A binder for this site on a bacterial DUF5615 domain-containing protein must accommodate mixed chemistry: an exposed strand edge, aromatic and aliphatic side chains, and many lysines and arginines. The problem is to cover the nonpolar surface while leaving charged groups and backbone amides with suitable partners. Every structure and effect described here is computed, not measured.

The target sequence is: MSIKFLLDENIPYALIDLLESRGFTVMHLKRIGKGGIRNGEVYEFAEKNKMWIITRDADFQNIKKFNTYNVAGIILIKLTLTKTDYLLKSLKRFLDKYNDKLSEKRLIIVEDYVVRVY

The starting 73-residue minibinder is: QDDDDDGNVVDGFSDEDLREIISIFKEEFRELGLGEEFDRLAKRYGLKKLAKKSRRVIRLVQKGDPAYLDLLQ

The predicted pose of the binder on its target:
Amino acid sequence: MSIKFLLDENIPYALIDLLESRGFTVMHLKRIGKGGIRNGEVYEFAEKNKMWIITRDADFQNIKKFNTYNVAGIILIKLTLTKTDYLLKSLKRFLDKYNDKLSEKRLIIVEDYVVRVY
Amino acid sequence: QDDDDDGNVVDGFSDEDLREIISIFKEEFRELGLGEEFDRLAKRYGLKKLAKKSRRVIRLVQKGDPAYLDLLQ
Repeated sequence: MSIKFLLDENIPYALIDLLESRGFTVMHLKRIGKGGIRNGEVYEFAEKNKMWIITRDADFQNIKKFNTYNVAGIILIKLTLTKTDYLLKSLKRFLDKYNDKLSEKRLIIVEDYVVRVY
Repeated sequence: QDDDDDGNVVDGFSDEDLREIISIFKEEFRELGLGEEFDRLAKRYGLKKLAKKSRRVIRLVQKGDPAYLDLLQ
């Protein structure tokens, strides 16, 4: 089954190209006209479509909410720098080394020099 | 050395990964006018500690918190 990603509105479009180059299906909230929707609506959309949410919004690390919704998973970006090339390098490294962590529902936090999996 | 924050860390980063991250943080220090300070930290610390300390300095500067000066001692 192909893994599907839902990118939060503040995630750079360049990540779409990286993810698609790796064979993933990708949607971006801003591109589909859902920019600015509430976090509960993001959870609901991802649950309906069985998607992994990629976001910078720390609200998504709330384990009770994560357990409430049957989403495919969450990747929370907690990088110190907001530069697009840093995000791309960090996500490329994550995908190269931790792709097996996407096979089950997980809350994953990508930090500058560690990855945390819940 | 690997991060020992808690048991949820799957893997620490390799030395090669840390060098890449540190190179990016070095450029950020240079943009902040802290290039010489970075070089001093780099002479003092190994890769993991350098990455951790560099990250902390950058975050404090982003917040406008002068405590970053203590880290540059």

The binder pairs its second strand with the target's strand at V115 and V117, sets its first helix against target Y86 and R93, and brings its third helix to target T80, D112 and Y113. Each design is compared with the parent sequence, the best one so far.

The first design, F13D, has a negative predicted effect. In the parent, this loop phenylalanine rests against target R93, Y113 and V114; with aspartate, the binder cannot be placed reliably. A small carboxylate is probably a poor substitute for a ring on this largely nonpolar patch.

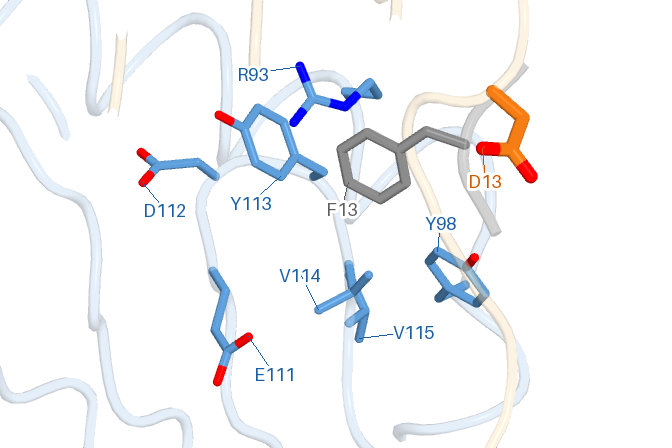
F13D near target R93, Y113 and V114, with the old side chain gray, the new one orange and target residues blue. These views use one predicted model apiece and draw its polar contacts as dashes; some don't hold up in repeat predictions, and the text doesn't count them.

For D3E, the predicted effect is neutral. Neither acid makes lasting contact with the target from the binder's first strand, and the starting sequence remains the parent.

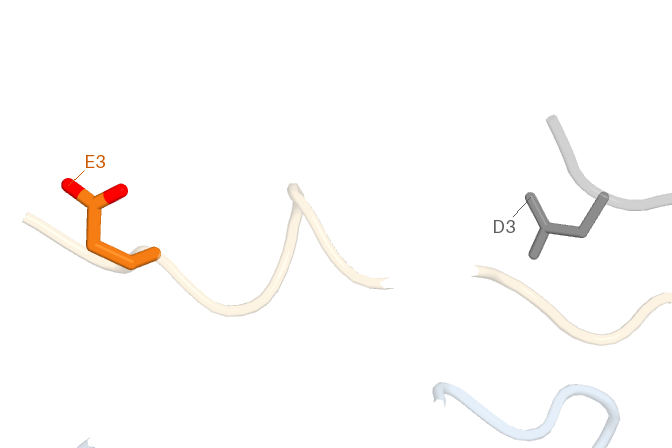
D3E, with the old binder overlaid on the new pose and no target residue close enough to draw.

Swapping D11Y gives a positive predicted effect. The aspartate, on the second strand, touches only target Y98. Tyrosine also lies against K101 and V117, hydrogen bonds to K101, and pairs its backbone with V115. This broader fit plausibly outweighs a lost backbone bond between binder N8 and target V117. The design becomes the parent sequence.

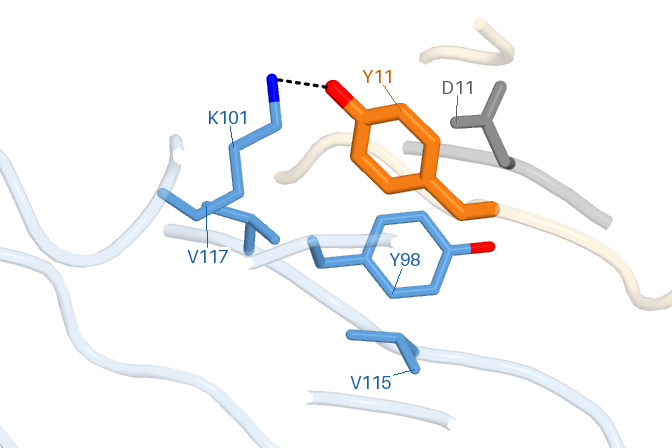
D11Y beside target Y98, K101, V115 and V117.

Together, Y11W and R55W have a strongly negative predicted effect. The tyrosine's contacts and those of binder R55 with target T80, D112 and Y113 give way to an uncertain pose. Either bulky indole could be responsible.

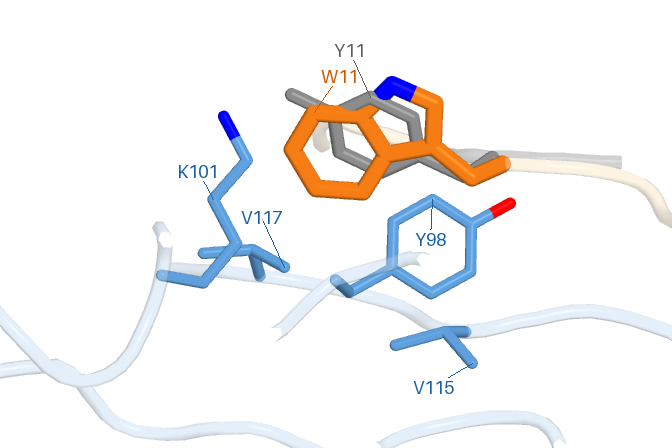
The Y11W swap near target Y98, K101 and V117.

The predicted effect of Y11A is negative. Alanine still touches target Y98 and V115, but loses K101, V117 and the backbone bond. A methyl group appears too short to span this surface, so tyrosine stays.

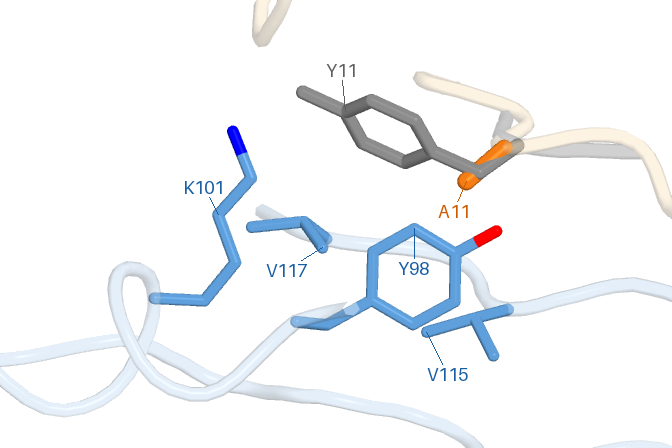
Y11A beside target Y98, K101, V115 and V117.

Q62L is neutral in its predicted effect and is not kept. Glutamine in the third helix hydrogen bonds to the backbone of target T80, whereas leucine finds no stable partner. That bond may matter little, or a new one from the backbone of binder G12 to target Y98 may compensate.

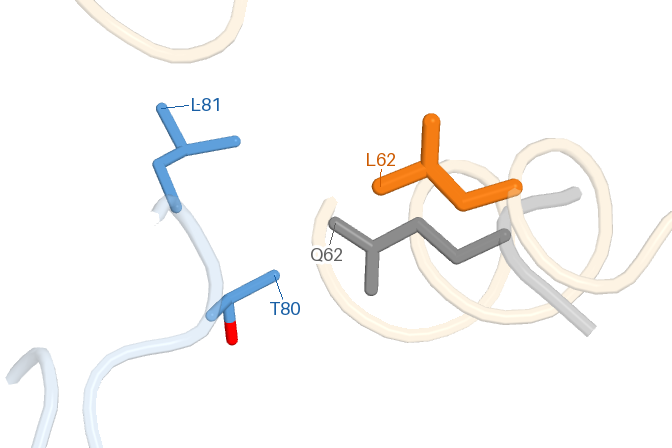
Q62L near target T80 and L81.

With N8Y and A51V, the predicted effect is strongly positive. Asparagine at 8 meets only target Y118, while tyrosine spreads across L107, I109, R116, V117 and Y118. In the third helix, valine settles against target Y113, which alanine only grazes. Both swaps plausibly bury more nonpolar surface, though their contributions cannot be separated. Both enter the parent sequence.

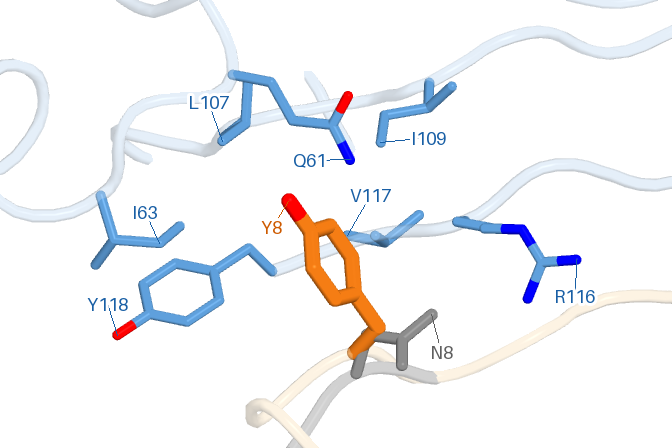
N8Y among target L107, I109, R116, V117 and Y118.

Y11W on its own produces a large negative predicted effect. Tryptophan keeps target Y98 but trades K101 and V117 for R93 and K97, and its backbone bond to V115 disappears. Binder Y8 also loses target I109. The larger ring seems to disturb the seating of the strand.

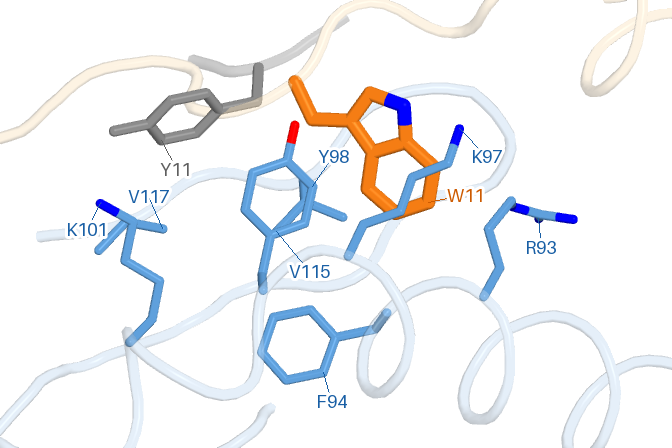
Y11W among target R93, K97, Y98, K101 and V115.

Made in the current parent, D3E again has a neutral predicted effect. Position 3 still has no lasting partner. Salt bridges appear from binder D4 to target R116 and from binder R55 to target D112, but bring no net gain.

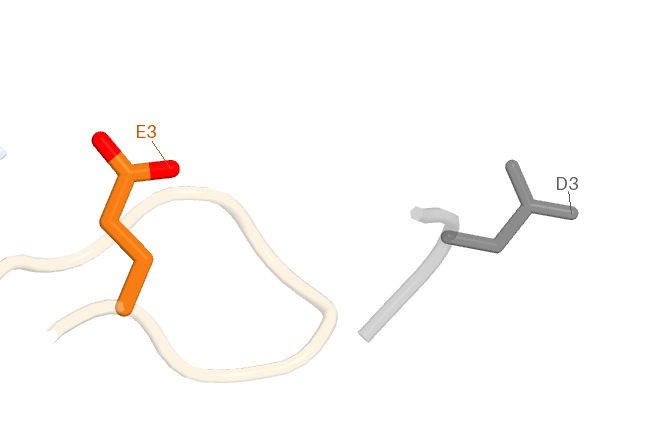
D3E, with the old binder overlaid on the new pose and no target residue within drawing range.

The design combining V10I and D17T has a negative predicted effect. Isoleucine adds target R116 to the valine's contact with V114. Threonine, in the first helix, still touches target R93 but cannot form the aspartate's salt bridges to R93 and K97, and binder F13 also loses R93. The missing charge is a plausible cause, although neither swap is isolated.

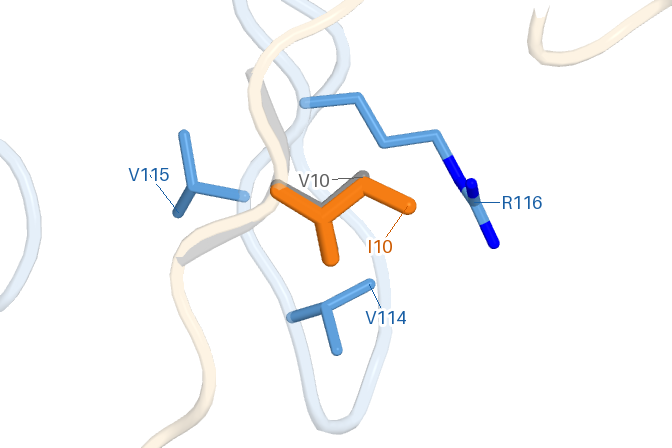
The V10I swap beside target V114, V115 and R116.

For Y11I, the predicted effect is negative. Isoleucine preserves the contact with target Y98 and the backbone bond to V115, but misses K101 and V117. Hydrophobicity without the tyrosine's reach appears insufficient.

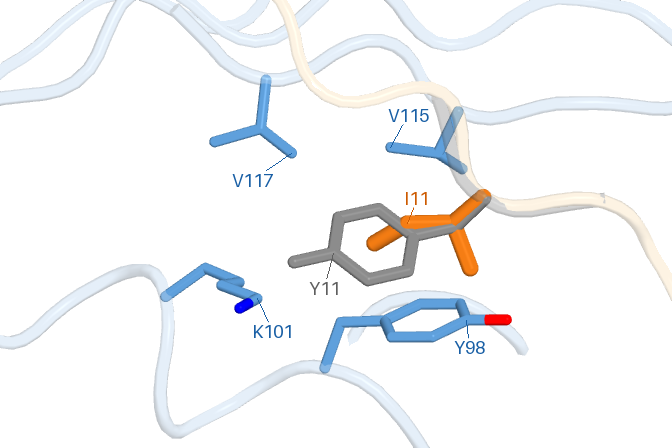
Y11I beside target Y98, K101, V115 and V117.

A strongly negative predicted effect follows Y11G. Glycine only brushes the target where tyrosine lay across Y98, K101 and V117. The strand pairing also shifts: binder Y8 replaces V9 as the backbone partner of target V117, and loses I109 and R116. The side chain at 11 may therefore help set the strand's register.

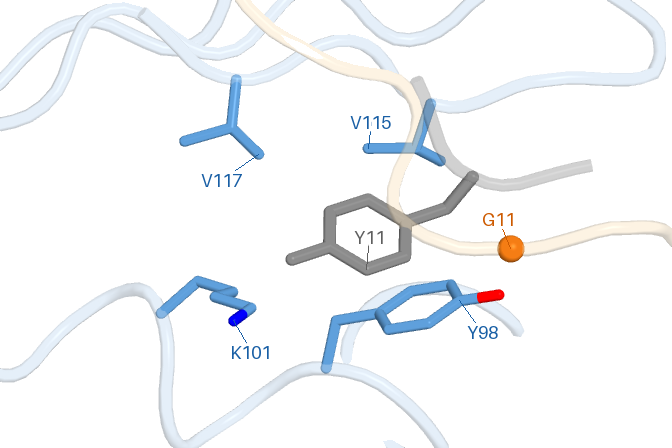
Y11G near target Y98, K101, V115 and V117.

Y11F with I21K is strongly negative in its predicted effect, leaving no dependable model of the complex. Phenylalanine lacks the hydroxyl available to target K101, while lysine puts a positive charge where isoleucine rested on target R93. Repulsion is plausible, and this pair cannot establish whether the hydroxyl is needed.

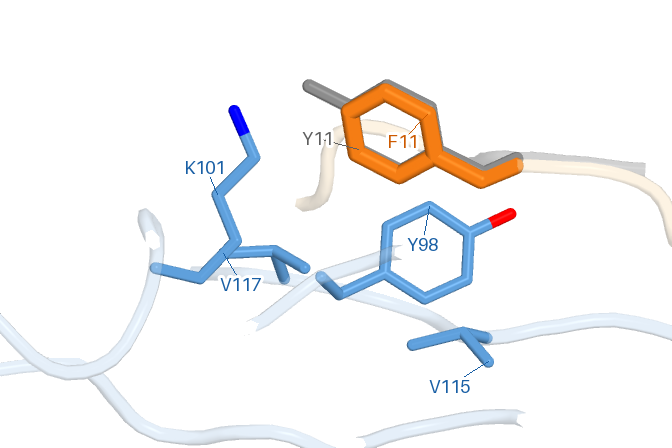
The Y11F swap near target Y98, K101 and V117.

Pairing Y8W with K48A gives a neutral predicted effect. Tryptophan retains the tyrosine's partners and adds target I63, while alanine gives up the lysine's contact with target Y113. Position 8 seems to have room for a larger ring, though a gain and a loss could be cancelling. The parent is unchanged.

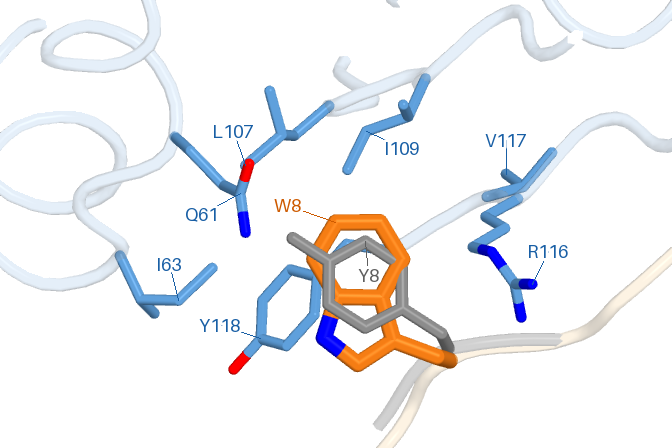
The Y8W swap among target I63, L107, I109, R116 and Y118.

The predicted effect of Y8H with R55D is strongly negative, and the binder's placement becomes uncertain. Histidine offers a smaller, more polar ring to target L107 and I109, and aspartate puts an acid where arginine met target D112. Either could be harmful.

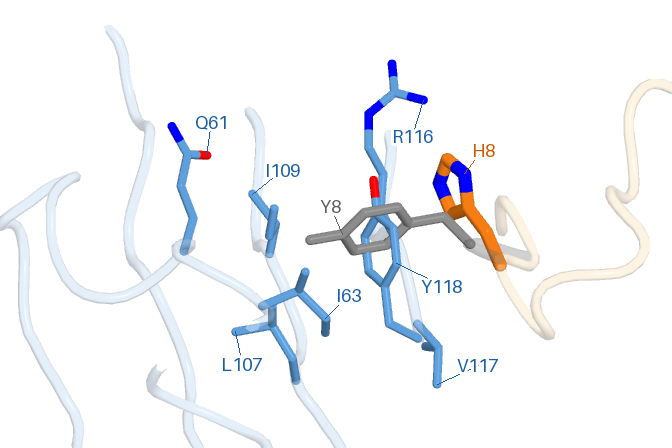
The Y8H swap near target L107, I109, R116 and Y118.

R55Y alone has a large negative predicted effect. Arginine lies along target T80, D112 and Y113, whereas tyrosine yields no trustworthy pose. Since the designs with tryptophan or aspartate here also fare poorly, the site probably favors a long, flexible cation beside D112.

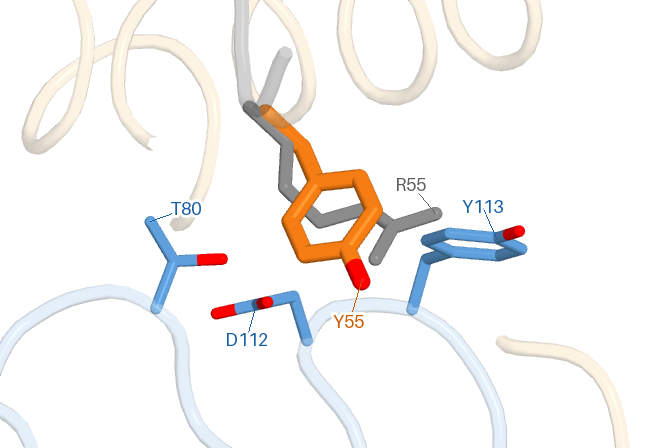
R55Y near target T80, D112 and Y113.

For E20K and F25I together, the predicted effect is strongly negative, with no reliable pose. Lysine reverses the charge that paired with target R93, and isoleucine removes the ring that covered target L81, Y86 and D112. The share due to each is unresolved.

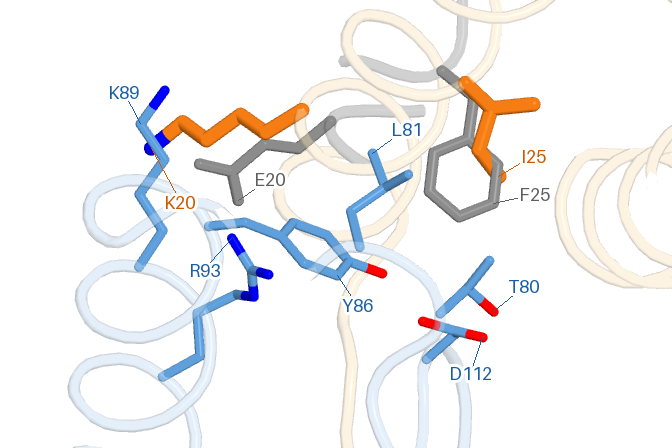
E20K and F25I near target L81, Y86, R93 and D112.

The I24D swap has a positive predicted effect. Isoleucine in the first helix touches target Y86; aspartate keeps that contact and adds a salt bridge to K89. Binder R55 also gains a hydrogen bond to target T80 and a salt bridge to D112. An acid plausibly suits this position because a lysine is within reach, and the swap is kept.

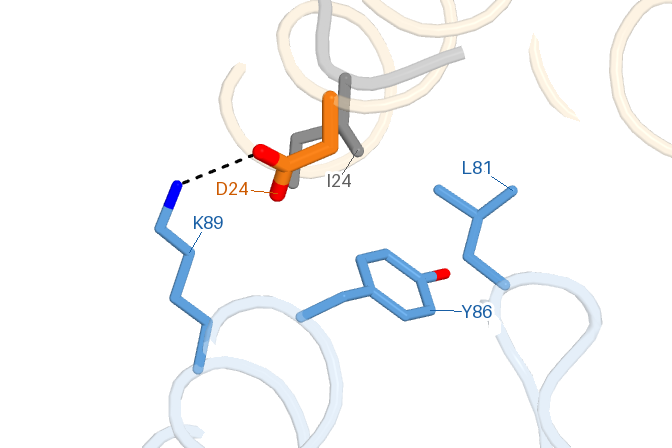
I24D beside target L81, Y86 and K89.

This design is the best overall. It carries N8Y, D11Y, I24D and A51V, its modelled interface is confident, and its predicted effect relative to the start is strongly positive.

Its sequence is: QDDDDDGYVVYGFSDEDLREIISDFKEEFRELGLGEEFDRLAKRYGLKKLVKKSRRVIRLVQKGDPAYLDLLQ

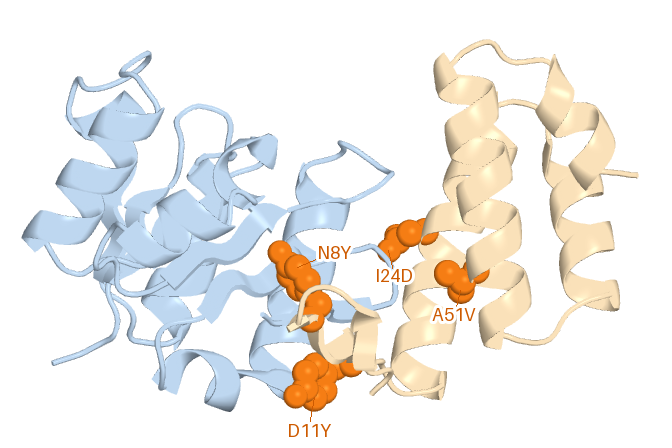
The final complex, with the target pale blue, the binder pale orange and side chains that differ from the start as orange spheres.

The predictions favor a binder strand that pairs with target V115 and V117 and presents aromatic side chains. Position 8 suits tyrosine, and apparently tolerates tryptophan, over target I109, R116 and Y118. Position 11 is more selective: tyrosine spans target Y98, K101 and V117, while smaller residues and tryptophan do worse. Binder F13 supplies another ring against target R93, Y113 and V114.

Along the first helix, the predictions favor acids facing the target's basic residues, with D24 at K89 and, on evidence from paired swaps only, D17 and E20 at R93. Nonpolar I21 and F25 sit among them, with the same caveat. The third helix suits arginine at 55 beside target D112, and valine at 51 fits against target Y113, while the swaps at 3 and 62 make little difference. The changes to avoid are an acid at 13, an aromatic replacement for R55 and, probably, positive charges facing target R93.